Reshaping a helical minibinder for a RelE/ParE family toxin

An exposed tryptophan on a helix is the most distinctive feature of this site: a broad, greasy ring that can still form a hydrogen bond. It belongs to a type II toxin-antitoxin system toxin of the RelE/ParE family, from a Gammaproteobacteria bacterium, and the chain used here may be only one domain of it. In such systems, an antitoxin normally holds the toxin in check.

Target sequence: MVVRPSTIPRSVLGPAVWHPRAANLRANSVALRWTQSAYGDLRRLYDFLEPVNPGAAIRAVRLIVNRIERIPPQPRLGERLPRFGPREVRRVLVAKYEIRYELTDSDVVVLRIFHAREDR

Starting binder, 71 residues: SKRDKEAEKALKELIKQLEEGDKNGEVDPEFLKIIGFELFIFQVMNGKLSPKSKKLVKKLKKLLKKLEKRQ

Modelled complex:
């Protein structure tokens, strides 16, 4: 029982609707995508912060998402992580967070979102 | 506003497609999970929603929950 990708028009309901600036990013020829792990990382961060400080939880998500949306225009500003070998995996930092992403021929793929720790 | 109308239209279309997929038994569990995450981001990024968008979001959440139970 599967809704096949071809039956749901992603271009209508994708980043342009859910991420206020995503349509402009596709106009810059590099698509932005997220892995399920990256979505999960962001949700877990929100869930961790929200009971203690709802405002901080909202601000953290907005800060991270806004930073992610600025990757496609300049996808190589992030620091390359050479241990991933032939895959072009990079990171950018925002506040206490590390955003790890992969750059392919046509996509920026957000892989993980980490809380930066001194001994990570 | 134009942005509110576009969001309402997109939410309505998504609900319609999920309802059709439910009727035909063609709902991908992984796609449901992605929609849930993107809806979460949408709500945090947009904060205050129009009354129509709030109703559509609630309807979409109920539909996602129903469909997740059916796998």
């Amino acid at each position: 029982m599967v809704v096949r990708p071809s039956t749901i028009p992603r271009s209508v309901l994708g980043p342009a609707v859910w991420h206020p600036r995503a349509a402009n990013l596709r106009a810059n020829s590099v698509a932005l995508r997220w892995t399920q792990s990256a979505y999960g990382d962001l949700r877990r961060l929100y869930d961790f912060l929200e009971p203690v400080n709802p405002g901080a939880a909202i601000r953290a998500v907005r800060l991270i998402v806004n930073r992610i949306e600025r990757i496609p225009p300049q996808p190589r500003l992030g620091e390359r992580l050479p241990r991933f070998g032939p895959r072009e995996v990079r990171r950018v930092l925002v506040a206490k967070y590390e955003i790890r992403y992969e750059l392919t021929d046509s996509d920026v793929v957000v892989l993980r979102i980490f809380h930066a720790r001194e001994d990570r | 506003s134009k942005r509110d109308k576009e969001a309402e239209k997109a939410l309505k279309e998504l609900i319609k497609q999920l309802e059709e997929g439910d009727k035909n038994g063609e709902v991908d569990p992984e796609f449901l999970k992605i929609i849930g995450f993107e809806l979460f981001i949408f709500q945090v990024m947009n904060g205050k929603l129009s009354p129509k968008s709030k109703k559509l979001v609630k309807k979409l959440k109920k539909l996602l929950k129903k469909l997740e139970k059916r796998q």

The tryptophan is W18 of the target. Around it lie the target's L13 and V17, a polar and aromatic patch of Q36, Y39, R43 and Y46, and a greasy groove formed by I58, V61 and V65, with R62 alongside. The binder covers this surface mainly with its second helix, where F37, E38, F40, I41, V44 and M45 do most of the work, while A10, L14 and Q17 on its first helix reach the target's L13, V17 and the nearby loop. Every structure and every verdict below is a model's opinion of the interface, not a laboratory measurement. Each step alters the template, meaning the best design so far, and a change is kept only if the prediction improves.

The first step makes two changes on helix 2, E to L at position 30 and F to L at position 40. Set against the template, the variant is predicted to be far inferior, so the template stays. F40 lies against the target's L42, R43 and Y46; L40 rests on I58 and V61 instead, and the binder shifts. Leucine has no ring to offer Y46, which may contribute. L30 merely trades a faint touch on Q36 for one on R43.

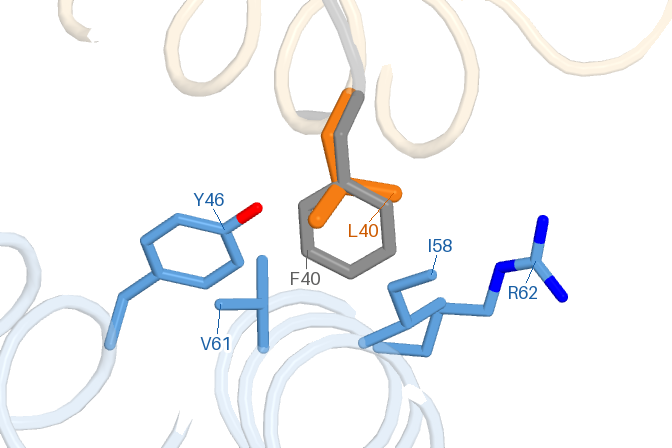
Changes E30L and F40L, showing position 40 with the old side chain gray, the new one orange and target residues Y46, I58, V61 and R62 blue, the old binder laid onto the new pose. These views use one predicted model apiece and draw its polar contacts as dashes; the text goes by what most predictions agree on, which may be fewer bonds.

The next step combines E to D at position 30, V to I at position 44 and M to R at position 45, all on helix 2. What this does to predicted binding is reduce it greatly, and the template is unchanged. D30 gains a hydrogen bond to the target's Q36, and I44 keeps all of V44's contacts. R45 gives up M45's contact with R62 for a hydrogen bond to N66 and a salt bridge with E69. Perhaps a positive charge is unwelcome so near R62.

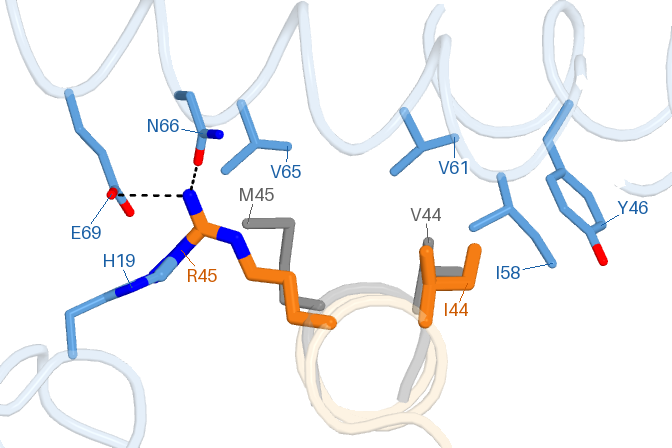
Changes V44I and M45R beside target residues H19, Y46, I58, V61, V65, N66 and E69.

Now come F to I at position 37, F to K at position 40 and M to Q at position 45. Given these, the model would expect strongly diminished binding, and they are dropped. F37 had covered the target's Y39, G40 and R43, F40 its neighbor L42 along with R43 and Y46, and M45 both R62 and V65. The variant's placement cannot be trusted, so its new contacts are unknown. One likely problem is lysine's positive charge facing R43.

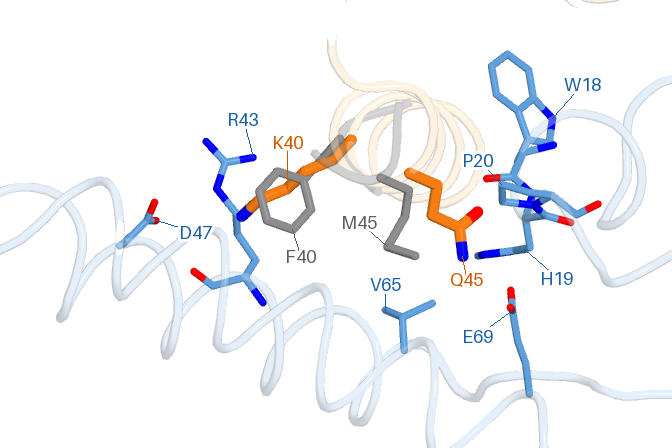
Changes F40K and M45Q, with the variant laid onto the earlier design's pose, near target residues W18, H19, P20, R43, D47, V65 and E69.

The following step changes L to Y at position 11 on helix 1, E to D at position 38 on helix 2 and R to K at position 70 on helix 3. Introduced into the template, the set produces a large predicted loss in binding and is not kept. Positions 11 and 70 have no lasting contact before or after. E38 hydrogen-bonds to the target's W18 and Y39; D38 keeps the bond to Y39 but swaps W18 for S6. Aspartate's shorter side chain may be the reason.

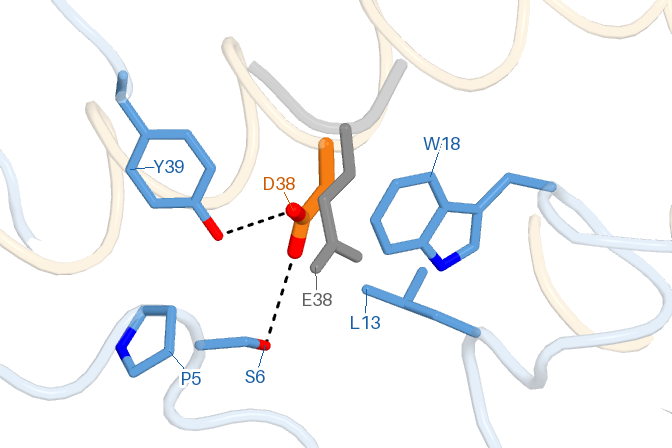
Change E38D beside target residues P5, S6, L13, W18 and Y39.

F to H at position 31 and F to Y at position 40 are tried together on helix 2. With them in place, the target is predicted to be engaged far worse than by the template, which carries on as before. F31 had touched the target's I8, and F40 had covered L42, R43 and Y46. No reliable pose emerges for the variant. Both newcomers are more polar than phenylalanine, which may not suit greasy contacts, but the two effects cannot be separated.

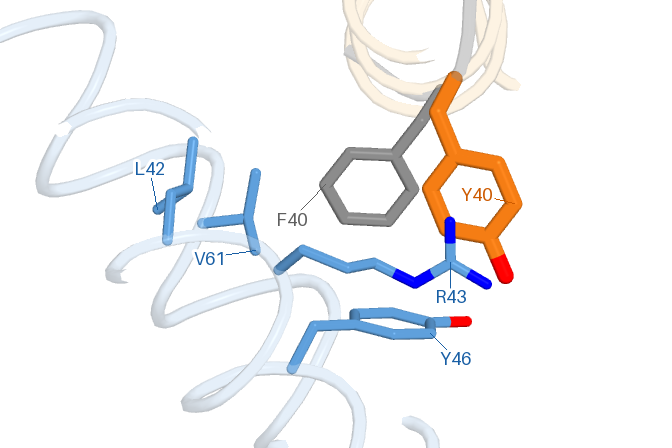
Change F40Y, with the variant laid onto the earlier design's pose, near target residues L42, R43, Y46 and V61.

Another step joins G to S at position 25, in a loop, with E to L at position 30 and V to L at position 44 on helix 2. Against the template, this variant is judged far inferior in predicted binding, and it goes no further. V44 sits on the target's Y46, I58 and V61 while its backbone hydrogen-bonds to R62. The new arrangement is too uncertain to read. Leucine's extra bulk at 44 may be hard to fit there.

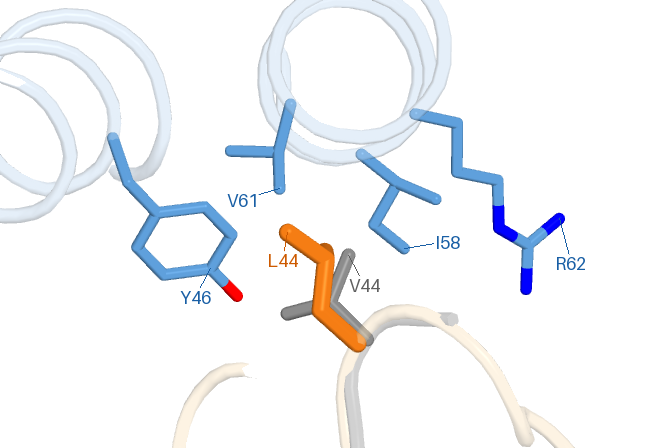
Change V44L, with the variant laid onto the earlier design's pose, near target residues Y46, I58, V61 and R62.

Here A becomes N at position 10 on helix 1, while on helix 2 E becomes Q at position 30 and L becomes A at position 39. What the trio does to predicted binding is reduce it sharply, so the template stands. A10's contact with the target's V17 gives way to one between N10 and A16, and A39 loses L39's light touch on W18. Q30 meets Q36 as faintly as E30 did. Less greasy surface at 10 and 39 is a plausible cause.

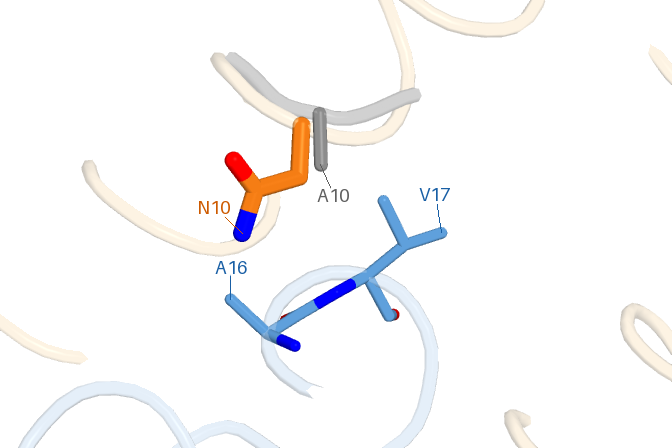
Change A10N, with the old binder laid onto the new pose, near target residues A16 and V17.

The next pair is F to I at position 31 and F to Y at position 37, both on helix 2. Given these, the model would expect improved binding, and both are carried forward. I31 loses F31's contact with the target's I8, while Y37 covers the same Y39, G40 and R43 as F37 did. The binder also shifts. These contacts do not explain the gain, nor show which change matters more.

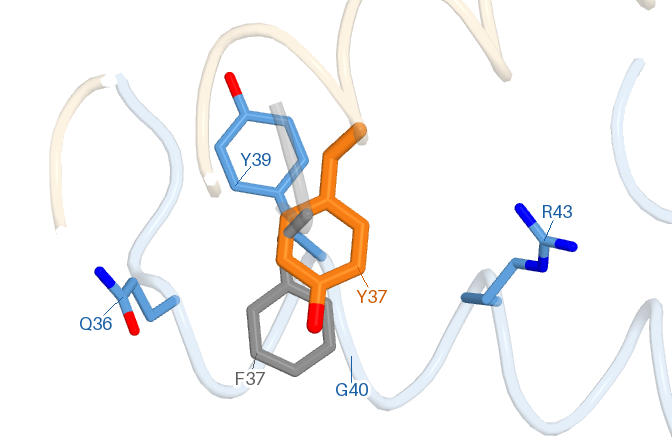
Change F37Y beside target residues Q36, Y39, G40 and R43.

On this new template, L to F at position 11 and Q to K at position 17 alter helix 1, and E to L at position 38 alters helix 2. Introduced together, they produce a large predicted loss in binding, and none is kept. Q17 had been hydrogen-bonding to the target's W18, and E38 to Y39. The variant's pose is not dependable. Leucine's side chain cannot form a hydrogen bond, which may be part of the cost.

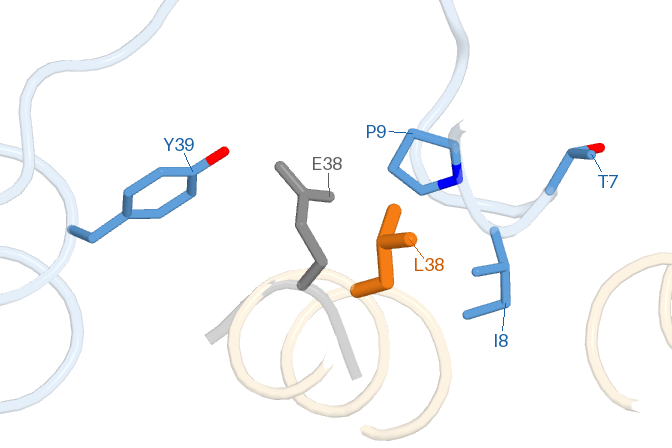
Change E38L, with the variant laid onto the earlier design's pose, near target residues T7, I8, P9 and Y39.

A to G at position 10 on helix 1 is now combined with F to M at position 40 and F to L at position 42 on helix 2. With all three in place, the target is predicted to be engaged far worse than by the template, which remains. Of these positions, only 40 has firm contacts beforehand, with the target's L42, R43 and Y46. The new pose is unreliable. Losing the aromatic ring at 40 may matter, though the changes are not separated.

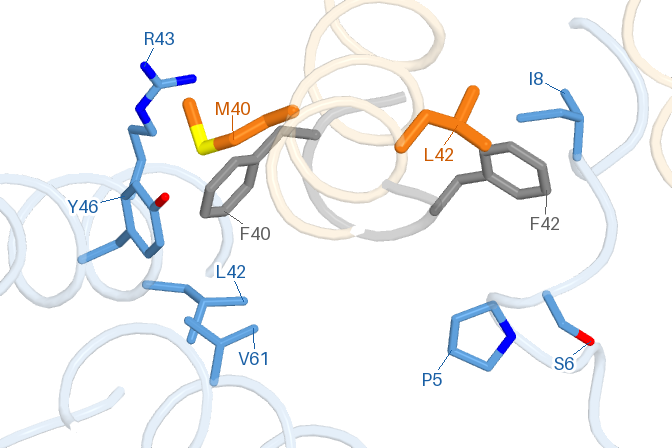
Changes F40M and F42L, with the variant laid onto the earlier design's pose, near target residues P5, S6, I8, L42, R43, Y46 and V61.

This step changes I to Y at position 31, F to L at position 40 and N to H at position 46, all on helix 2. The variant is predicted to be plainly inferior to the template, and the changes are set aside. Y31 regains contact with the target's I8, and E30 gains a hydrogen bond to Q36. But L40 keeps only R43 and Y46, losing L42, and H46 loses a light touch on R62. Leucine's smaller side chain may cover too little here.

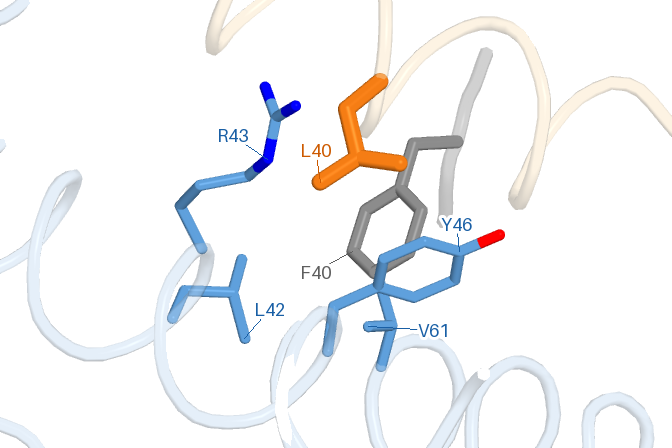
Change F40L beside target residues L42, R43, Y46 and V61.

Next, helix 1 takes A to K at position 10 and E to D at position 13, and helix 2 takes N to F at position 46. What these do to predicted binding is improve it, and all three join the template. K10 now lies along the target's V17, and F46 reaches W18; position 13 stays clear of the target. L11 and F42 also gain contact with L13, and I41 with W18. Aromatic F46 plausibly suits W18, but the changes are not tested apart.

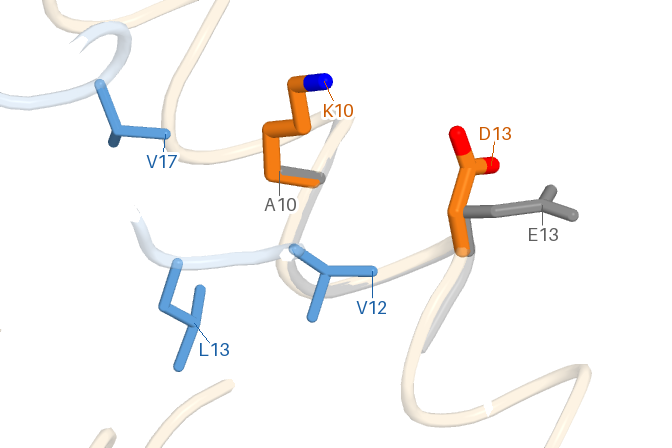
Changes A10K and E13D, with the old binder laid onto the new pose, near target residues V12, L13 and V17.

With that template, E becomes R at position 6 on helix 1 and at position 26 in a loop, and M becomes F at position 45 on helix 2. Given these, the model would expect much weaker binding, and they are discarded. F45 holds the target's R62 and V65 and adds N66, but loses W18. L11 and L14 lose L13, and I31 loses I8. E26 had lain lightly near R4, so reversing its charge may be unhelpful.

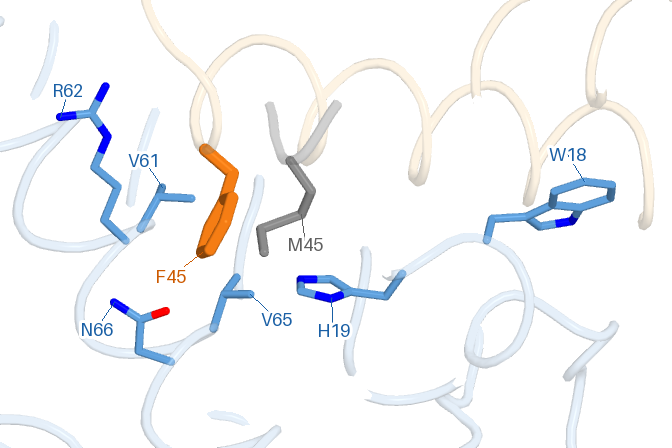
Change M45F beside target residues W18, H19, V61, R62, V65 and N66.

G to A at position 21, on helix 1, is paired with L to I at position 64 on helix 3. Introduced into the template, the pair produces no clear net change in predicted binding, so the template is kept. G21's faint touch on the target's T7 disappears, and position 64 never meets the target. F42 gains W18 while L11 loses L13. Both changes are small and sit at the margins, which fits the result.

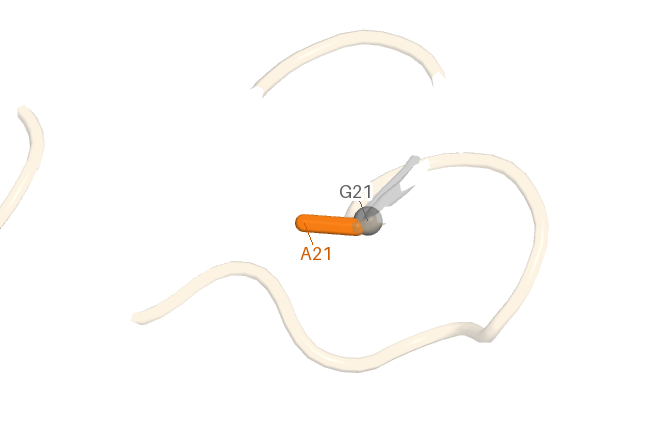
Change G21A, with the old binder laid onto the new pose and no target residue close enough to be drawn.

Two changes follow: D to M at position 28, in a loop, and I to F at position 41 on helix 2. With them in place, the target is predicted to be engaged far worse than by the template, which is retained. Position 28 has no firm contact either way. I41 nestles among the target's W18, W34, Y39, L42 and V65; F41 keeps Y39 and L42 but exchanges the others for R43 and V61. The larger ring may not fit the same space.

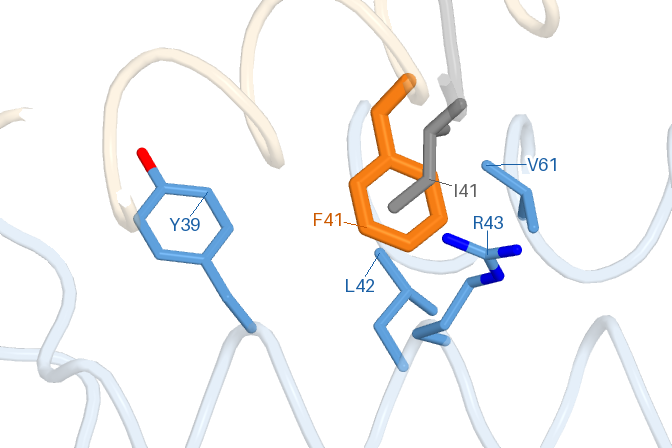
Change I41F, with the old binder laid onto the new pose, near target residues Y39, L42, R43 and V61.

A to W at position 7 on helix 1 comes with I to Q at position 34 on helix 2. Compared with the template, the variant is predicted to be far inferior, and neither change survives. W7 finds the target's L13, but L11 and L14 lose it, and K10 loses V17. I34 had rested on Y39; Q34 moves to R33 and W34, with a hydrogen bond to W34's backbone. Tryptophan's bulk may be what disturbs helix 1.

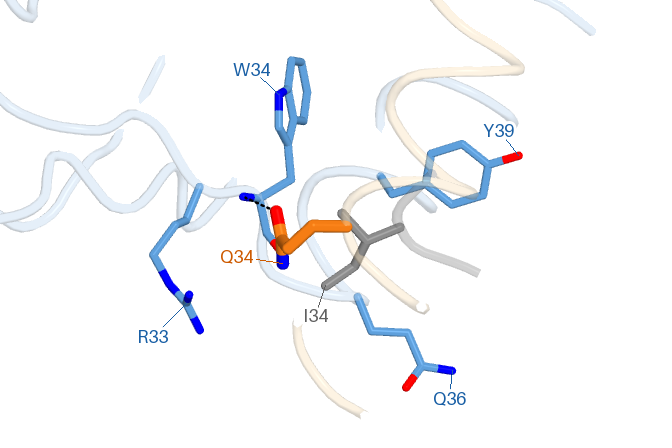
Change I34Q beside target residues R33, W34, Q36 and Y39.

The step after that sets K to E at position 9 on helix 1, D to S at position 28 in a loop and L to I at position 64 on helix 3. What this does to predicted binding is essentially nothing, and the template does not move. None of the three positions has a firm contact before or after, which suits the flat result. L11 loses the target's L13 and I41 loses W18, apparently at little cost.

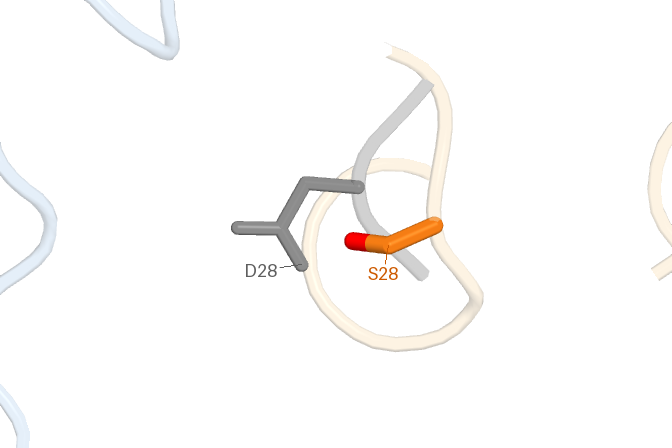
Change D28S, with the old binder laid onto the new pose and no target residue close enough to be drawn.

D to S at position 28 returns, now with S to D at position 50, both in loops. Given these, the model would expect binding that is about unaltered, and the template is left as it is. Neither position makes firm contact with the target before or after. L11 again loses L13. Away from the interface, swapping small polar residues seems to matter little.

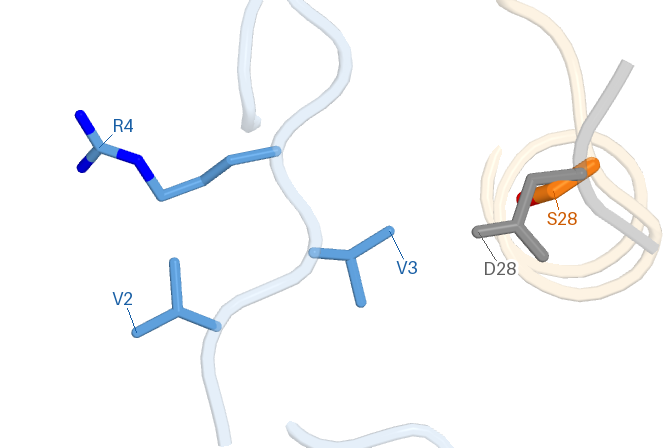
Change D28S beside target residues V2, V3 and R4.

The overall best is therefore the template carrying I31, Y37, K10, D13 and F46, predicted to bind far better than the starting design.

Final binder: SKRDKEAEKKLKDLIKQLEEGDKNGEVDPEILKIIGYELFIFQVMFGKLSPKSKKLVKKLKKLLKKLEKRQ

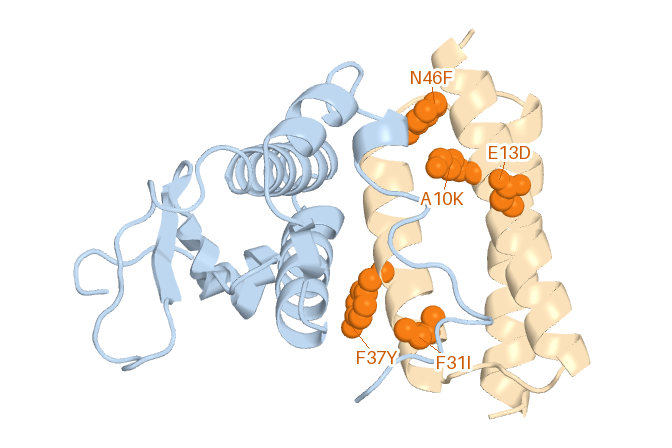
The whole final complex, with the target pale blue, the binder pale orange and the side chains that differ from the start shown as orange spheres.

What the predictions favor for this target is a mostly greasy second helix with a few well-placed polar groups. Position 40 carries phenylalanine over the target's L42, R43 and Y46; leucine, methionine, tyrosine and lysine all appear in losing sets. Isoleucine at 41 fills the space among W18, W34, Y39, L42 and V65, and phenylalanine there fares badly, though never alone. Valine at 44 and methionine at 45 serve the I58, V61, R62 and V65 side, and every replacement tried at either belongs to a losing combination.

Polar groups count where they have a partner. Glutamate at 38 bonds to Y39, and neither aspartate nor leucine keeps pace in the sets tried. Tyrosine at 37 and phenylalanine at 46 arrive with gains, as does lysine at 10 beside V17, but their separate shares are unknown. Isoleucine at 34 rests on Y39, and glutamine there loses in company with a bulky tryptophan at 7.

The predictions advise against adding charge or bulk to the greasy core, and against judging a design by its contact count, since new bonds often accompany losses. Positions 9, 21, 28, 50 and 64 tolerate the mild changes tried, which makes them poor places to look for gains but possible places to adjust other properties.